Interviewer: The target is an HTH lysR-type domain-containing protein from Pseudomonadota.

Target sequence: MPQNTQNLPPLEWIRVFEASARLGSFTAAANELGLTQAAVSQRIKNLELHLGAQLFSRQARGVILSTQGEAWLPHVQAALAELLHSAANLFEQPRRKISIAASSSVIELWIVPRLGSITRRLPHVQLSFETIQNLPDYERLEVDFEIRFGTGNWAGREALQLFAEELTPLASPSLLGGDPNWQDRPRIATSGPRVGWRDWSNAMGEPPGPTPLLRFDTFVQSLRAAEAGAGVLLGSLALCANAIAAGRLQRLTERTLRMEAGYWISWARSHPAFAEQRGLVDCLANA

Starting minibinder: MLLYGRPFVDIKVATPYGVVVAAREVRRKRDSRMFELLLEDEEGFVTPTFLTVYDDGSAALGHSNGFQVILSQPILDELAREVRKL

Structure prediction before any mutation:
Amino acid sequence: MPQNTQNLPPLEWIRVFEASARLGSFTAAANELGLTQAAVSQRIKNLELHLGAQLFSRQARGVILSTQGEAWLPHVQAALAELLHSAANLFEQPRRKISIAASSSVIELWIVPRLGSITRRLPHVQLSFETIQNLPDYERLEVDFEIRFGTGNWAGREALQLFAEELTPLASPSLLGGDPNWQDRPRIATSGPRVGWRDWSNAMGEPPGPTPLLRFDTFVQSLRAAEAGAGVLLGSLALCANAIAAGRLQRLTERTLRMEAGYWISWARSHPAFAEQRGLVDCLANA
Amino acid sequence: MLLYGRPFVDIKVATPYGVVVAAREVRRKRDSRMFELLLEDEEGFVTPTFLTVYDDGSAALGHSNGFQVILSQPILDELAREVRKL
Repeated sequence: MPQNTQNLPPLEWIRVFEASARLGSFTAAANELGLTQAAVSQRIKNLELHLGAQLFSRQARGVILSTQGEAWLPHVQAALAELLHSAANLFEQPRRKISIAASSSVIELWIVPRLGSITRRLPHVQLSFETIQNLPDYERLEVDFEIRFGTGNWAGREALQLFAEELTPLASPSLLGGDPNWQDRPRIATSGPRVGWRDWSNAMGEPPGPTPLLRFDTFVQSLRAAEAGAGVLLGSLALCANAIAAGRLQRLTERTLRMEAGYWISWARSHPAFAEQRGLVDCLANA
Repeated sequence: MLLYGRPFVDIKVATPYGVVVAAREVRRKRDSRMFELLLEDEEGFVTPTFLTVYDDGSAALGHSNGFQVILSQPILDELAREVRKL
């Protein structure tokens, strides 16, 4: 057995292990690597024999890592990533470019907090973000992905939902000064044909509140004004999640207004599938 | 084709978000025309939104700041009828 501790297994077997573990499926790993499912299974078996250890649980149905498989996977991923990174840098290989269009609010409040995860998952991709201020900008853009609020049904496009939308009153602690009565405080509105404070009052069966003192044309600006203590925001729970977690904004009620529409990432149906598409979507759909 | 500098024409169409009080054509494509609509809310603030009208008679209301505007089909049809007069 000393020979096995001194000899690295074939790189192909290690690549098969990494893909199978990451994708959770021998069939998916086979598709990515250009192999049959039978070939994937055999390479895993050979790797386990070479190491003298099981990397996947014998007792589990499907692709479940053993304790040793879980412990080894991060090391395998780091080594493979370093090989890919160094080769790209040394041999000037072109980077895959992916462009994403979204509103400034989605970019700042949803994408930016997830950039660490995205760049770790997609280390060889050059990402660009195109800020959309109004609908004509969306129609002019030739981007790989769009993120839109809506129902997910756009002609000629495939779409996956990133998150649902729920609205609730939020304010900075500084606005309230410990007073739980928020209904008469100044209100902030975001301009446009969107659900607003009147819709909130109607849905809650409450009398109308004060006319909003402040109005902004982007949600992210409305959020910043609320963080500054300027008024109560009718806020997106999803887009405000970091502000709430950090204590910059607090919920003023347990009630929410649930939207039928949500936020979707979409691409043209004719667009070629990118190997990185799943990784990008996983990062944007999950915290 | 972008159509900058055209004047707004008064219209009046009620929506759940306020009243569309003006429209102008801002873009024309082979199968569609796009209109900028001025939406006046209950507090009197006016904001733009965008409507695309297709040759087949259908219409779609575009996003304001990336937000899809959700309207019933009767209101969309009324908006389409009004802007086709332009």

All structures and binding effects here are predicted, not measured.

Do K29R and Q68E reduce the binder's affinity for the target?

Designer: No, they raise predicted affinity, and both carry forward. In a binder loop, E68 keeps glutamine's backbone hydrogen bond with target F149, while adding another hydrogen bond to T151 and contact with W154. Binder position 29 only grazes target E139 either way. That suggests E68 matters more, though neither substitution is isolated.

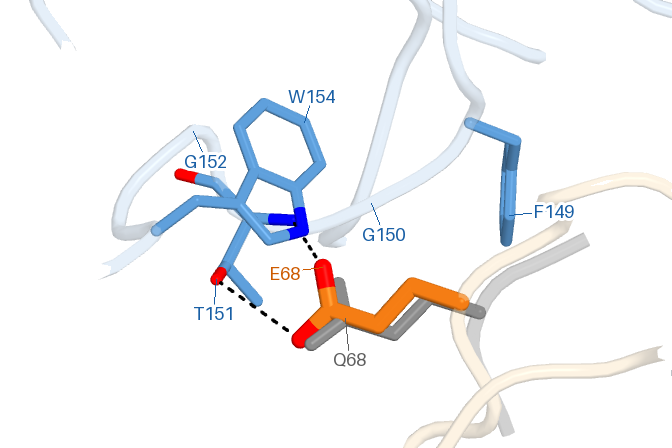
Q68E is shown near target F149, T151 and W154, with the old side chain gray, the new orange and target residues blue. Here and below, any dashes link polar atoms that lie close in one sampled model; only those that persist from model to model count as bonds in the text.

Interviewer: G62D would impair recognition of the target. True?

Designer: Not true; predicted recognition improves greatly, making this the best design so far. Glycine in the binder's fifth strand hardly reaches target L135. Aspartate rests against it and forms a salt bridge with target R148, so added packing and a polar partner for arginine probably explain the gain.

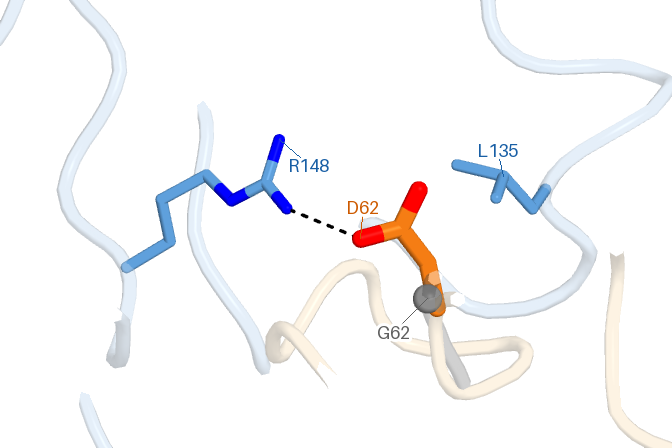
G62D is shown with target L135 and R148.

Interviewer: Up, down or flat: how do Y17V, H63L and N65F affect binding?

Designer: Sharply down in the prediction, so they are dropped. Beforehand, these binder loop residues meet the target's loops: Y17 at P193 and R194, H63 at P193, and N65 at S103. The variant cannot be placed reliably, so blaming the lost tyrosine ring or polar groups is conjecture.

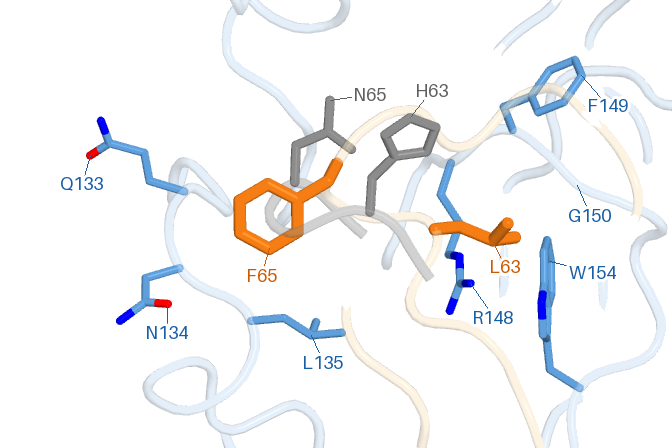
N65F and H63L are overlaid on the earlier pose, with target L135, R148 and F149.

Interviewer: Is the interaction likely to be reinforced by L2I, M34T and S64A?

Designer: No, it is predicted to weaken, and none is kept. Binder L2 loses target P136, and M34 loses L135 and P136. Position 64 gives up hydrogen bonds to the backbone of target Q133 and L135. Poorer coverage of this hydrophobic helical patch is a plausible cause.

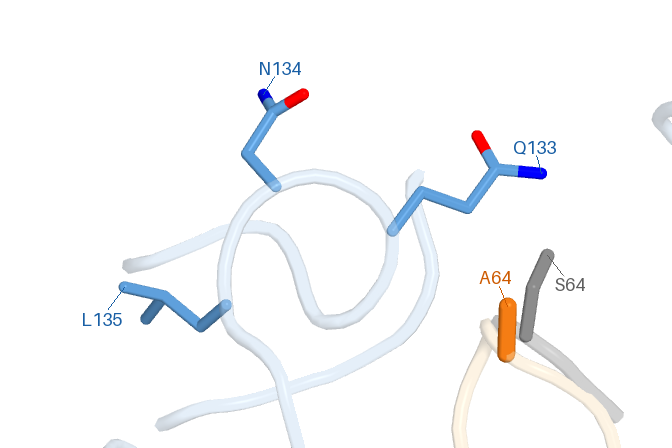
S64A is shown with target Q133, N134 and L135.

Interviewer: Do T49V, H63Q and F67D reduce affinity?

Designer: No, computed affinity rises, and all three join the best design so far. Binder positions 49 and 63 still touch target P193, whose nonpolar ring may suit valine. Loop residue 67 loses target Y263 but stays against F149 and gains a hydrogen bond to its backbone. Binder I70 also reaches F149. No single substitution can take the credit.

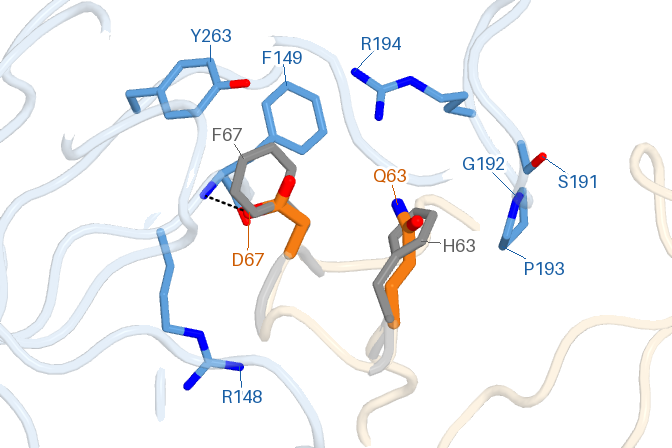
H63Q and F67D are shown with target F149, P193 and Y263.

Interviewer: E43K with V69D would impair recognition. True?

Designer: True, modelled recognition suffers badly, so both are discarded. The variant has no dependable bound arrangement, but the old contacts suggest reasons. Lysine replaces a glutamate paired with target R215, inviting repulsion, while aspartate puts charge where valine lies against target P193.

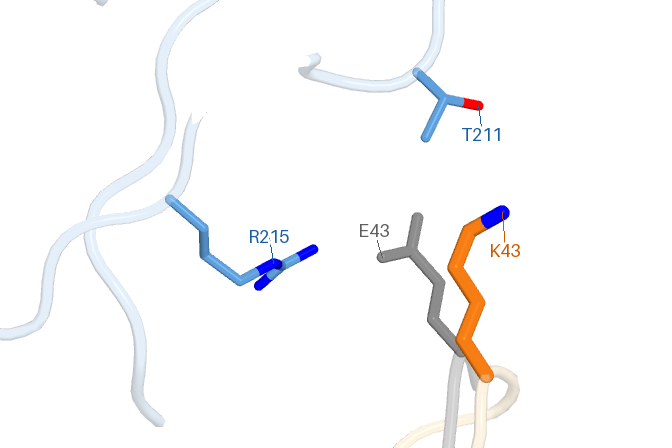
E43K is overlaid on the earlier pose beside target T211 and R215.

Interviewer: Up, down or flat for L2F, N65S and D67S?

Designer: Predicted binding goes far down, and the variant is set aside. In the best design so far, L2 touches target P136, N65 touches target S103, and D67 bonds to the backbone of target F149. The serines may be too short or phenylalanine too bulky, but the new placement is too uncertain to tell.

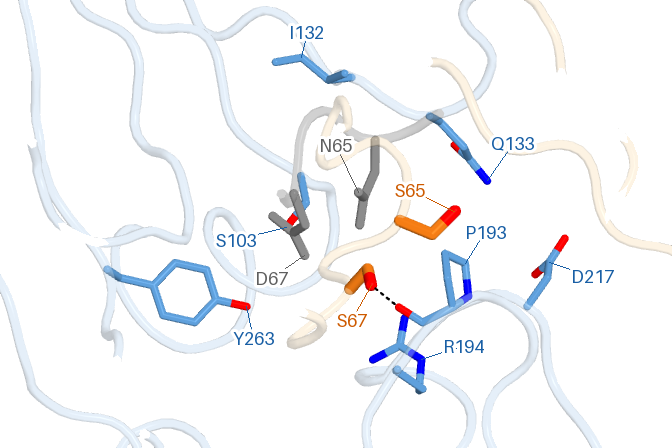
N65S and D67S are shown with target S103, P193 and R194.

Interviewer: Are Y4V, G66W and E68D likely to reinforce the interaction?

Designer: No, they are expected to undermine it severely, and none stays. Binder Y4 only brushes target N134 and D137, whereas G66 hydrogen-bonds through its backbone to target R148, and E68 bonds to target F149 and T151. Tryptophan might distort this loop and aspartate shorten its reach, though no trustworthy pose supports either idea.

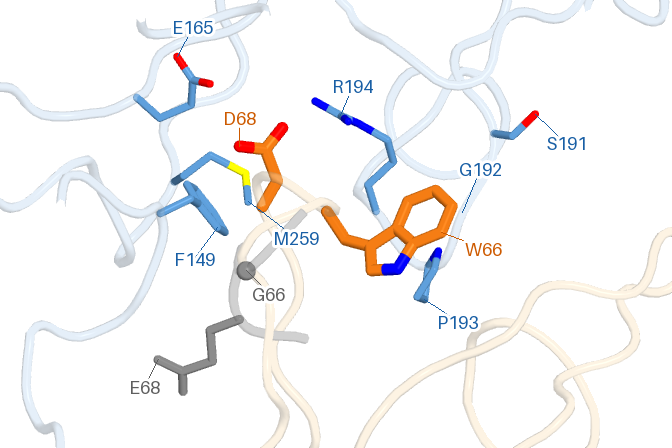
E68D and G66W are overlaid on the earlier pose, with target F149, P193 and R194.

Interviewer: Do F50W and G66D lower affinity?

Designer: Yes, predicted affinity falls steeply, so neither is adopted. On the binder's fourth strand, W50 keeps target L135 but loses P136. D66 trades glycine's bond with target R148 for bonds to S103, S105, R194 and F219. The binder shifts, losing salt bridges to target E139 and R148 and bringing its E68 near the like-charged target E165. The new bonds apparently cannot compensate.

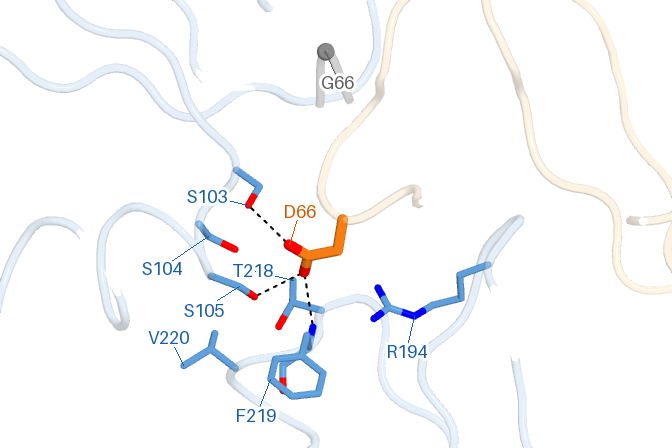
G66D is shown near target S103, S105, R194 and F219, with the old binder overlaid on the new pose.

Interviewer: M34L, F50L and D67T would impair recognition. True?

Designer: True, computed recognition is much poorer, and they are left behind. Binder M34 and F50 each cover target L135 and P136; afterward, L34 meets Y138 instead and L50 retains only P136. T67 touches target F149 without aspartate's hydrogen bond. Uncovering L135 and losing that bond could both contribute.

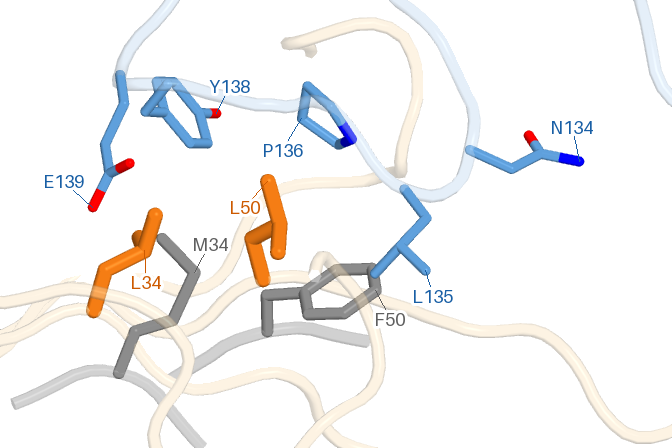
F50L and M34L are shown with target L135, P136 and Y138.

Interviewer: Does D62N send binding up, down or flat?

Designer: About flat, by prediction, so D62 stays. Asparagine still lies against target L135 and replaces the salt bridge to R148 with a hydrogen bond. Size and polarity therefore seem more important here than charge.

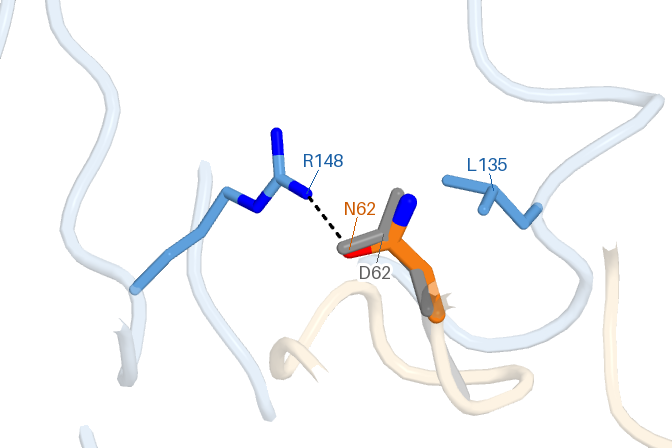
D62N is shown with target L135 and R148.

Interviewer: Is E42Q likely to reinforce the interaction?

Designer: No, the modelled interaction is left much as it is, and E42 remains. This binder loop position swaps its salt bridge with target R198 for a hydrogen bond. The bridge between binder R27 and target E139 also disappears, suggesting that neither bridge is essential.

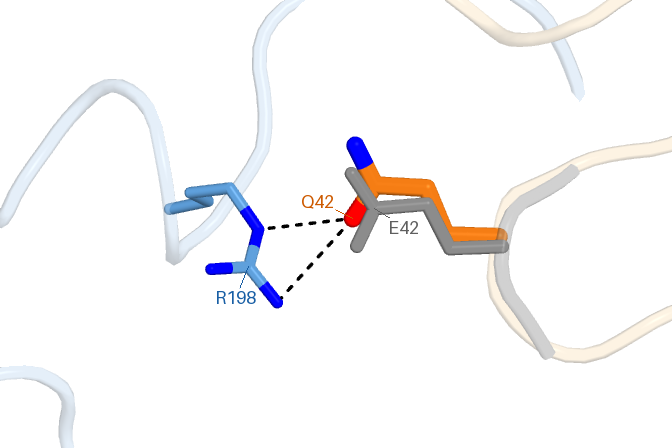
E42Q is shown beside target R198.

Interviewer: Do D62H, N65V and D67T reduce affinity?

Designer: Yes, a large reduction is predicted, so none carries forward. The outgoing residues contact target L135 and R148, S103, and F149, respectively. Histidine may fit poorly beside arginine, and branching near the backbone may strain the loop, but the variant's position is unresolved, leaving the cause open.

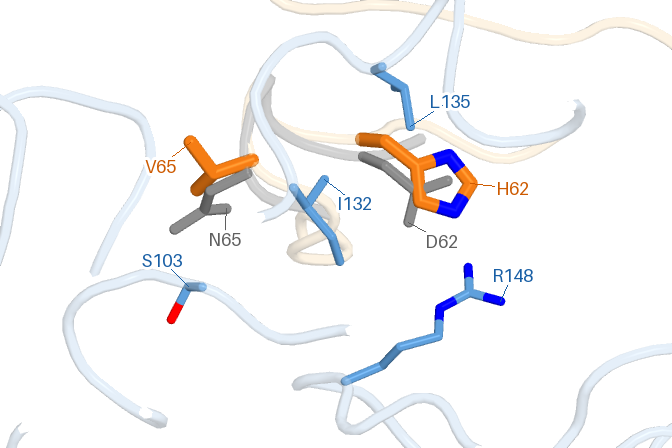
D62H and N65V are shown with target S103, L135 and R148.

Interviewer: E42D, F50Y and S64A would impair recognition. True?

Designer: Not true; predicted recognition holds roughly steady, and the best design so far stands. D42 keeps the salt bridge to target R198, and Y50 covers target L135 and P136 as phenylalanine does. A64 retains the backbone bond with target L135, so the earlier setback involving S64A may owe more to its companion substitutions or different surroundings.

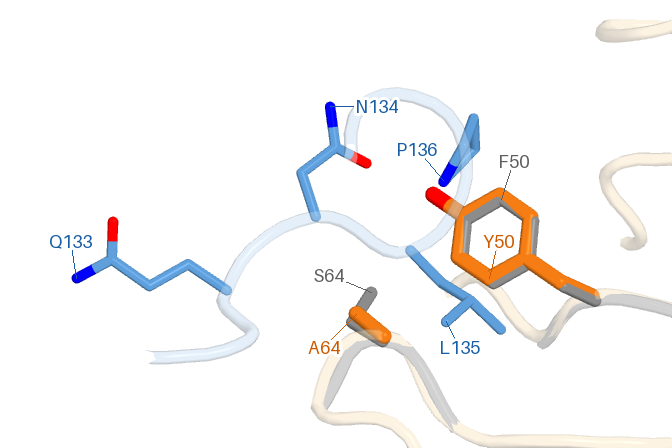
S64A and F50Y are shown with target L135 and P136.

Interviewer: Which design is best overall?

Designer: The one carrying K29R, T49V, G62D, H63Q, F67D and Q68E. It is predicted to bind far better than the starting design, with a confidently modelled interface.

Final sequence: MLLYGRPFVDIKVATPYGVVVAAREVRRRRDSRMFELLLEDEEGFVTPVFLTVYDDGSAALDQSNGDEVILSQPILDELAREVRKL

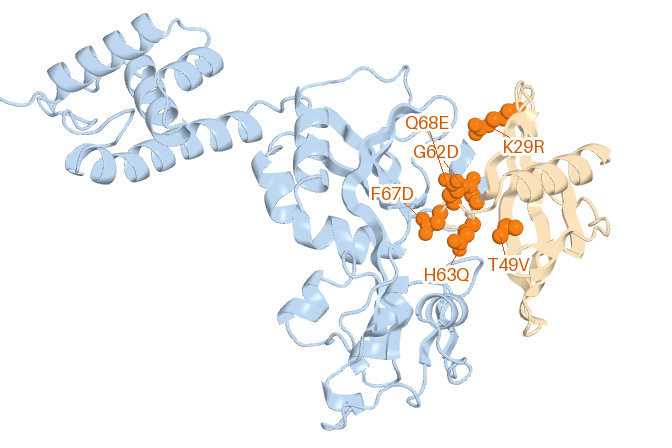
The final complex shows the target pale blue, the binder pale orange and side chains that differ from the start as orange spheres.

Interviewer: What does this target want from a binder?

Designer: The predictions most clearly favor aspartate or asparagine at binder position 62, reaching target L135 and R148. They favor M34 and phenylalanine or tyrosine at 50 over target L135 and P136, with binder Y17, V49 and V69 around target P193. Along the target's R148 to T151 stretch, they prefer a binder loop with G66, D67 and E68 supplying hydrogen bonds. Acidic binder residues 41 and 43 face target R215, while 42 accepts an acid or amide opposite target R198.

They disfavor replacing binder G66, shrinking its hydrophobic cover, putting positive charge at 43 or introducing an acid at 69, although each of these warnings comes from combined substitutions.